# Nanobody design against an HTH hxlR-type domain-containing protein

The target is an HTH hxlR-type domain-containing protein from Actinomycetes.

Target sequence: MAGACPSRAVLEHVTSKWGSLTLTALSSEPARFGELRRTIGGISEKMLSQTLKSLESDGLVDRRVQSTTPLHVDYALTPSGQTVAQAVRTLVLAVYDVMPEVLKVADSA

Starting nanobody, numbered sequentially along the chain: QVQLVESGGGSVQAGGSLRLSCAASGQISPNYILGWFRQAPGKEREGVAALNPAEGKTYYADSVKGRFTVSLDNAKNTVYLQMNSLKPEDTALYYCAAGLFLSYFASPGGDDVYWGQGTQVTVSA

The predicted pose of the binder on its target:
Amino acid sequence: MAGACPSRAVLEHVTSKWGSLTLTALSSEPARFGELRRTIGGISEKMLSQTLKSLESDGLVDRRVQSTTPLHVDYALTPSGQTVAQAVRTLVLAVYDVMPEVLKVADSA
Amino acid sequence: QVQLVESGGGSVQAGGSLRLSCAASGQISPNYILGWFRQAPGKEREGVAALNPAEGKTYYADSVKGRFTVSLDNAKNTVYLQMNSLKPEDTALYYCAAGLFLSYFASPGGDDVYWGQGTQVTVSA
Repeated sequence: MAGACPSRAVLEHVTSKWGSLTLTALSSEPARFGELRRTIGGISEKMLSQTLKSLESDGLVDRRVQSTTPLHVDYALTPSGQTVAQAVRTLVLAVYDVMPEVLKVADSA
Repeated sequence: QVQLVESGGGSVQAGGSLRLSCAASGQISPNYILGWFRQAPGKEREGVAALNPAEGKTYYADSVKGRFTVSLDNAKNTVYLQMNSLKPEDTALYYCAAGLFLSYFASPGGDDVYWGQGTQVTVSA
């Protein structure tokens, strides 16, 4: 465990399906847990919780207690999270741009 | 939750035009990709067109380029697909889709995408 590259672990978190979608969902504005589930779609409560914990541990997402009576918690990107989310979005859009060629290759195989 | 309702399908002769509409309601992220897919009988669902509203960029399958145009009316939360020069090969059930990532030209199957119920387009020779 100790020999693993920390940047490799973060890279895996942010390029995973749910990690990348969570970062993208938060890139426009902070959101509460339920709002994130609805925006992402298809993500289980357990998976979103695990994803948020990973991104918090990486310093990319803040869990913010806005009030305690009643309890109001939301999630927001940190400055590092904003940087990474922008890069992830650029990567996703690049994949969109090349998909026609990717599909031609798949059909030829 | 997001709900998508398609309309505008119908029957038309080859060479004709149709305009499909997809009214979206609920919590719509500004980062959603909005798109149209179609499924002909006995075939897998395939991507037709997509729009990234945040960057104003559109994407089209090669088979429809120059004939189909996707657009968005933000005021009505409605996505349109203008289909011109229709061919019998365009006959299919057309679906509207929305999500943070759409599978552009692959078979649909992502759990992270909202789908409409579909609207039938039939193009006769």

Nothing here is measured: all structures and binding effects are computational predictions.

## Mutant 1

Problem: Binder Y59, in CDR2, rests against target Y96. After Y to G at position 59, does the nanobody bind more or less avidly?

Solution: Apparently neither; predicted binding looks unchanged. Glycine makes no lasting contact, so the ring seems dispensable in this design. The starting sequence remains the current lead.

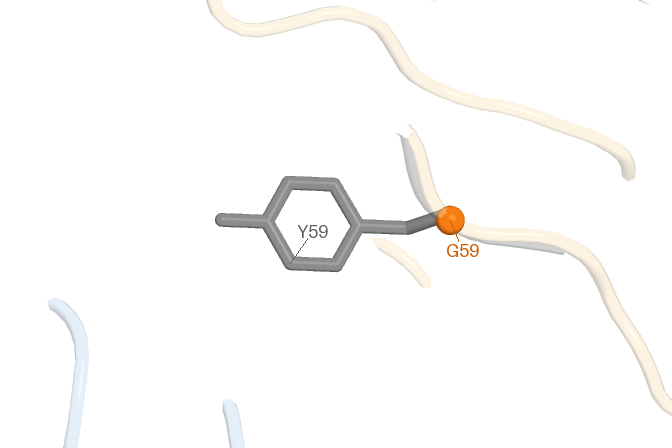
Y to G at position 59, with no target residue near enough to draw; close-ups show old side chains in gray, new ones in orange and target residues in blue. Each close-up shows one of several predicted models, with close polar atoms joined by dashes; the description keeps to bonds found in a majority of the models.

## Mutant 2

Problem: In CDR1, Q27 touches target E35 and hydrogen-bonds to target R38 and T39, while I33 meets target Y96. Can you order Q to W at position 27 with I to W at position 33 without worrying about losing binding?

Solution: No, predicted binding drops sharply. No reliable complex emerges. Either bulky tryptophan may be hard to accommodate, and both are discarded.

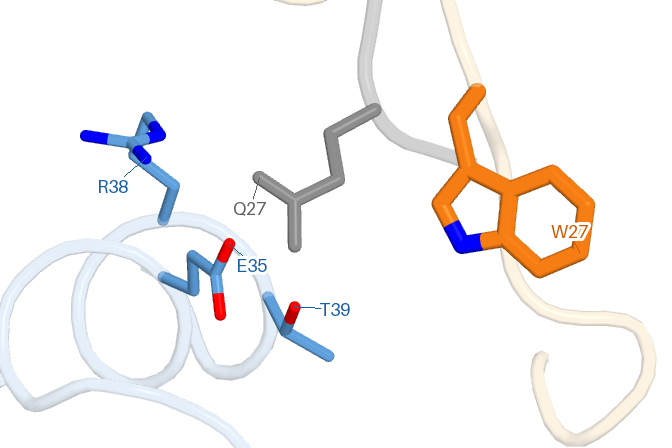
Q to W at position 27, overlaid on the earlier pose beside target E35, R38 and T39.

## Mutant 3

Problem: A54 in CDR2 grazes target R89. In CDR3, S107 has no regular partner, and D112 lies against target W18 and L21 while forming a salt bridge with target K17. How does a mutant with A to R at position 54, S to A at position 107 and D to N at position 112 compare with the current lead?

Solution: It is predicted to bind far more tightly and becomes the current lead. R54 hydrogen-bonds to target S27 and Q86 and lies along target R89 despite their like charges. N112 stays against target W18 and L21 and hydrogen-bonds to target K17 and the G41 backbone. A107 makes no lasting contact. The new hydrogen bonds may help, but no substitution can be credited alone.

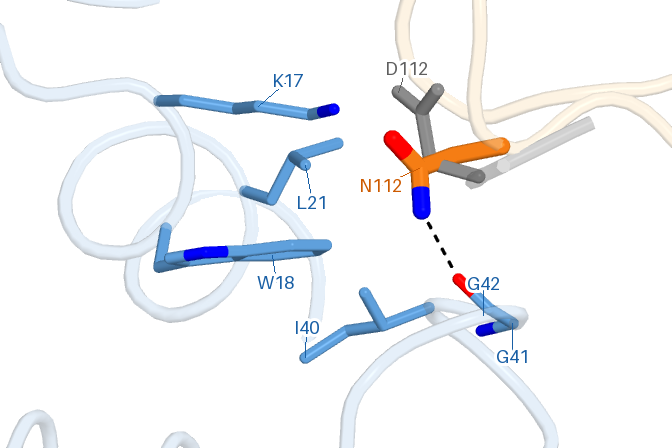
D to N at position 112, with target K17, W18, L21 and G41.

## Mutant 4

Problem: In CDR3, F101 contacts target S20, L21, T24, R89, V92 and Y96, while V113 has no consistent partner. Is F to G at position 101 with V to L at position 113 positive, negative or null for affinity?

Solution: Strongly negative, the prediction says. The pair yields no dependable pose and is dropped. Losing such a well-connected ring is the likelier cause, though this mutant cannot separate the two.

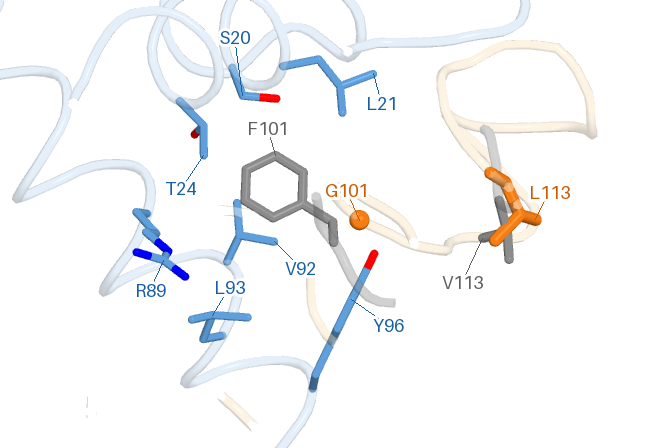
F to G at position 101 and V to L at position 113, overlaid on the earlier pose near target L21, V92 and Y96.

## Mutant 5

Problem: N52 in CDR2 hydrogen-bonds to target R89. Weaker or stronger: the binder with N to V at position 52?

Solution: Stronger, as modelled, and the valine joins the current lead. It settles against target L93, while binder E55 gains contact with target R89 and L93. Pairing two nonpolar side chains probably repays the lost hydrogen bond.

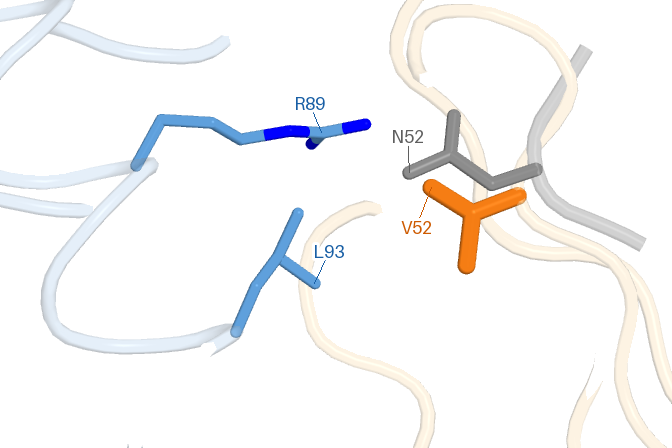
N to V at position 52, with target R89 and L93.

## Mutant 6

Problem: Binder Y59 now touches target Y96 and hydrogen-bonds to target D97, and F101 covers target S20, L21, T24 and V92. After Y to N at position 59 and F to G at position 101, is binding more or less avid?

Solution: Much less avid, by prediction, with no trustworthy pose. Two aromatic rings disappear together, probably leaving too little packing. Neither substitution is kept.

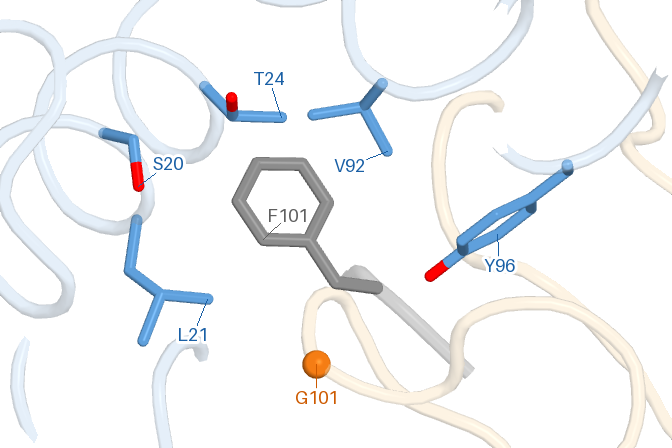
F to G at position 101, overlaid on the earlier pose near target S20, L21, T24 and V92.

## Mutant 7

Problem: S29 in CDR1 brushes target T39, and L100 in CDR3 nestles among target L21, T24, A25, T39 and I40. Can you safely order S to P at position 29 with L to F at position 100?

Solution: No, binding is expected to fall steeply, so the current lead stands. P29 presses on target T39 and F100 keeps leucine's partners, but binder Q27 and N31 lose hydrogen bonds to target R38 and S28, respectively. Either substitution might displace CDR1.

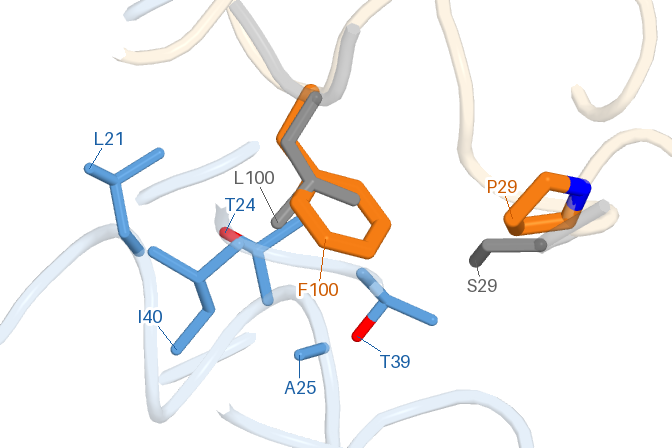
S to P at position 29 and L to F at position 100, with target L21, T24, A25, T39 and I40.

## Mutant 8

Problem: Binder Y59 contacts target Y96 and D97, F101 spans the target patch around L21 and V92, and V113 has no regular partner. How does combining Y to N at position 59, F to G at position 101 and V to L at position 113 compare with the current lead?

Solution: The mutant is predicted to bind far more weakly and is set aside. N59 retains only target Y96, and neither G101 nor L113 holds a contact. The vacated patch is a plausible cause.

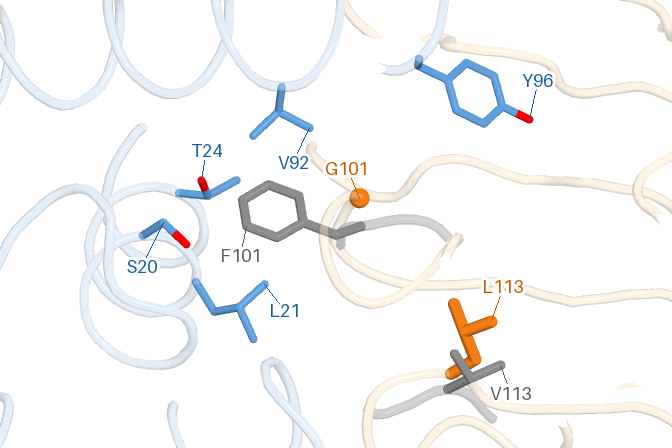
F to G at position 101 and V to L at position 113, with target L21, T24, V92 and Y96.

## Mutant 9

Problem: Binder F101 lies against target S20, L21, T24 and V92, and its backbone hydrogen-bonds to target Y96. How would you rate F to G at position 101 alone: positive, negative or null?

Solution: Strongly negative for computed affinity, so phenylalanine stays. Glycine merely skims target L21. This substitution suffices for a large loss, probably by leaving nonpolar surface uncovered and loosening CDR3.

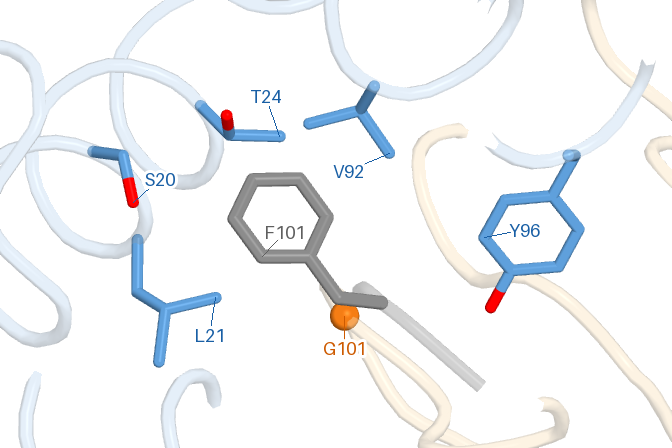
F to G at position 101, with target S20, L21, T24, V92 and Y96.

## Mutant 10

Problem: I33 in CDR1 leans on target Y96. Weaker or stronger: the binder with I to F at position 33?

Solution: Much weaker, as predicted, and isoleucine stays. F33 finds no lasting target contact, while binder V52 loses target L93 and binder R54 loses its bond to target Q86. The larger ring may disturb neighbouring CDR2.

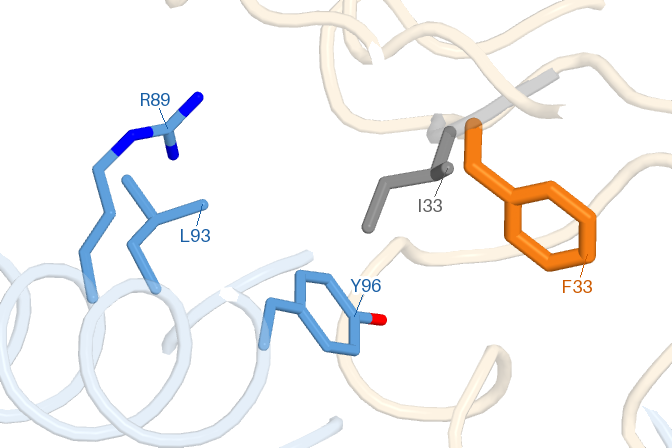
I to F at position 33, with target R89, L93 and Y96.

## Mutant 11

Problem: Binder N31 hydrogen-bonds to target T24, S27, S28 and R89, Y32 bonds to the target T39 backbone, and L100 sits between target L21 and I40. After N to D at position 31, Y to F at position 32 and L to M at position 100, is binding more or less avid?

Solution: Far less avid, the prediction suggests, and all three are dropped. M100 keeps leucine's contacts, but D31 loses target T24 and S27, and F32 only grazes target T39. Removing the amide and hydroxyl hydrogen-bond donors may explain the loss.

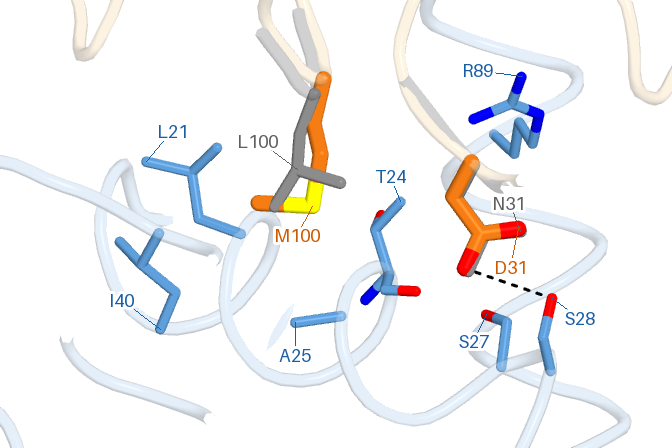
N to D at position 31 and L to M at position 100, with target L21, T24, S27, S28 and R89.

## Mutant 12

Problem: Binder Y32 bonds to target T39, E55 touches target L93 and forms a salt bridge with target R89, and S103 skims target Y96. Can you order Y to D at position 32, E to Y at position 55 and S to N at position 103 without risking binding?

Solution: No, predicted binding falls greatly, and the current lead holds. No convincing pose forms. Losing the tyrosine ring or the salt bridge could each contribute.

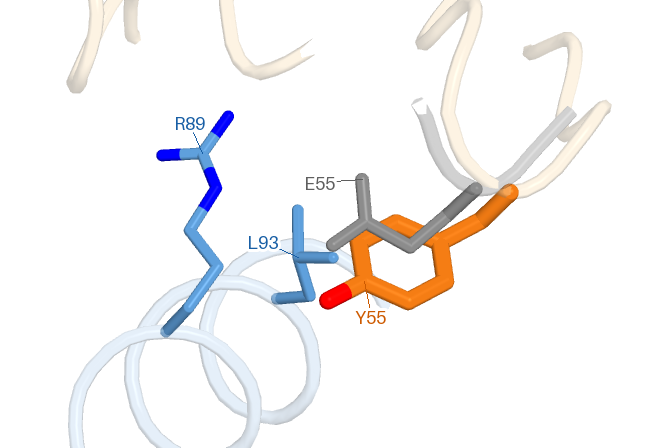
E to Y at position 55, with target R89 and L93.

## Mutant 13

Problem: Binder S29 lightly touches target T39. How does the mutant with S to F at position 29 compare with the current lead?

Solution: Its modelled binding is far weaker, so serine stays. F29 gains packing against target A25 and T39, but the CDR1 hydrogen bonds to target R38 and S28 vanish, as in the proline mutant. Added bulk here seems to upset the loop's polar contacts.

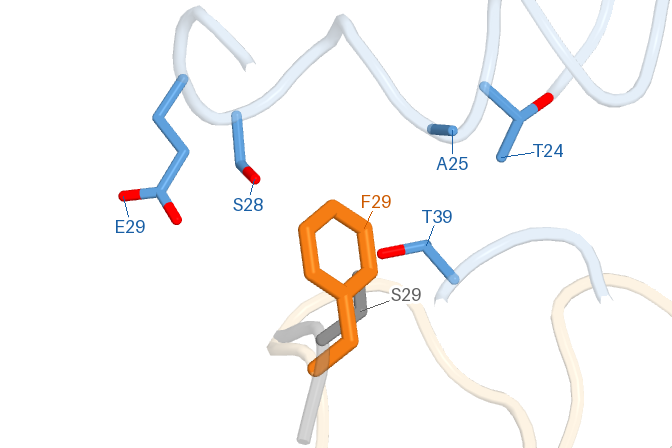
S to F at position 29, with target A25, S28 and T39.

## Mutant 14

Problem: Binder R54 bonds to target S27 and Q86, E55 pairs with target R89, and F101 covers target L21 and V92. Are R to A at position 54, E to D at position 55 and F to I at position 101 together positive, negative or null?

Solution: Strongly negative for predicted affinity, and none is kept. All three smaller side chains make only glancing contact, suggesting that matching charge or hydrophobicity cannot replace reach. Their separate effects are unknown.

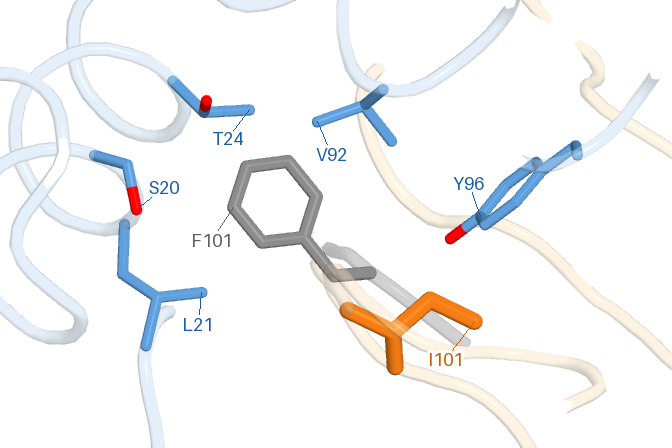
F to I at position 101, with target L21, V92 and Y96.

## Mutant 15

Problem: Binder F101 occupies its patch around target L21 and V92, while G110 in CDR3 has no regular partner. Weaker or stronger: the binder with F to G at position 101 and G to D at position 110?

Solution: Much weaker, by computation, so the pair is discarded. D110 forms a salt bridge with target K17, but G101 keeps only its backbone bond to target Y96. The added charge pair apparently cannot make up for the ring.

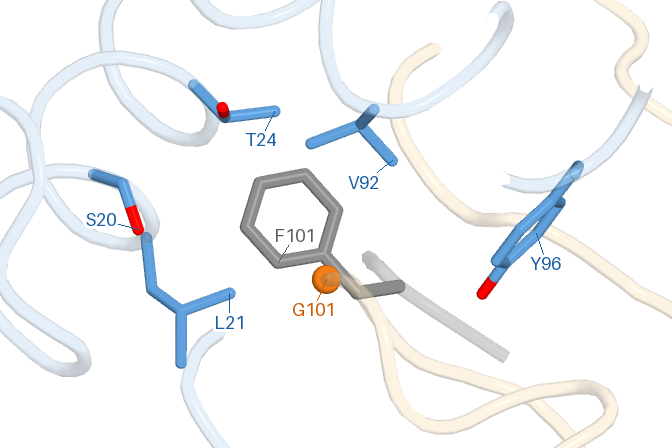
F to G at position 101, with target L21, T24, V92 and Y96.

## Mutant 16

Problem: Binder E55 forms a salt bridge with target R89, D111 forms another with target K17, and Y59 hydrogen-bonds to target D97. After E to Y at position 55, Y to F at position 59 and D to I at position 111, is binding more or less avid?

Solution: Far less avid, as modelled, leaving the current lead unchanged. Y55 and F59 retain their packing and I111 meets target G42, but all three polar links disappear. Binder R54 also loses target Q86 and R89. Packing alone seems a poor replacement on this charged surface.

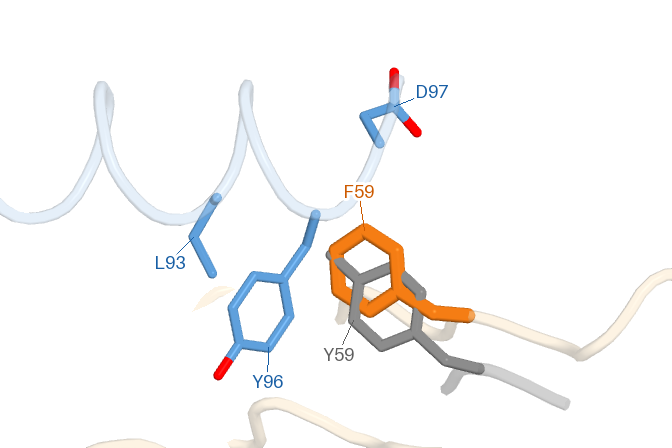
Y to F at position 59, with target L93, Y96 and D97.

## Mutant 17

Problem: In CDR3, Y104 hydrogen-bonds to the target Y96 backbone, and G110 has no consistent contact. Can you order Y to M at position 104 with G to D at position 110 without worrying about losing binding?

Solution: Yes, binding is predicted to improve, and both enter the current lead. Neither new residue holds a target contact, although binder S103 replaces binder F105 against target Y96. The contacts do not explain the gain.

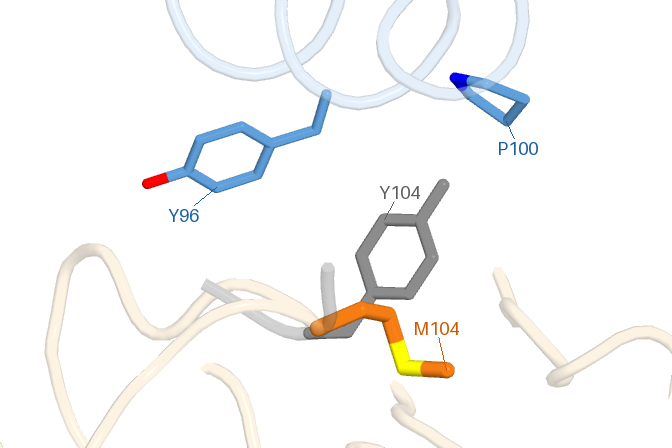
Y to M at position 104, with target Y96 and P100.

## What the target wants

Mutant 17 is the best design, with predicted binding far stronger than at the start. It carries V52, R54, M104, A107, D110 and N112.

Final sequence: QVQLVESGGGSVQAGGSLRLSCAASGQISPNYILGWFRQAPGKEREGVAALVPREGKTYYADSVKGRFTVSLDNAKNTVYLQMNSLKPEDTALYYCAAGLFLSMFAAPGDDNVYWGQGTQVTVSA

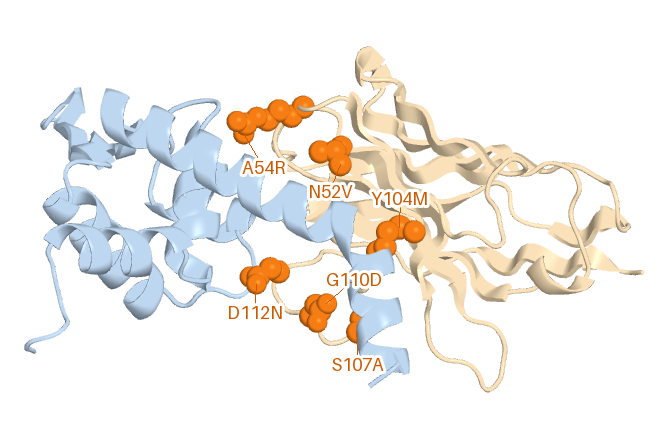
The final complex, with the target pale blue, the binder pale orange and side chains that differ from the start as orange spheres.

The predictions favor nonpolar side chains that fit the target's helices: phenylalanine at binder position 101 over target L21 and V92, valine at 52 against target L93, and isoleucine at 33 against target Y96. Binder L100 also packs extensively, though it is never varied alone.

Around this core, they favor keeping polar partners. Binder Q27, N31, Y32 and R54 supply hydrogen bonds, N112 adds an amide beside target W18 and G41, and E55, K57 and D111 pair with target R89, D97 and K17, respectively. The evidence for these comes from combined substitutions or modelled contacts alone.

The clearest things to avoid are glycine at binder position 101 and phenylalanine at 29 or 33, each of which causes a large predicted loss by itself.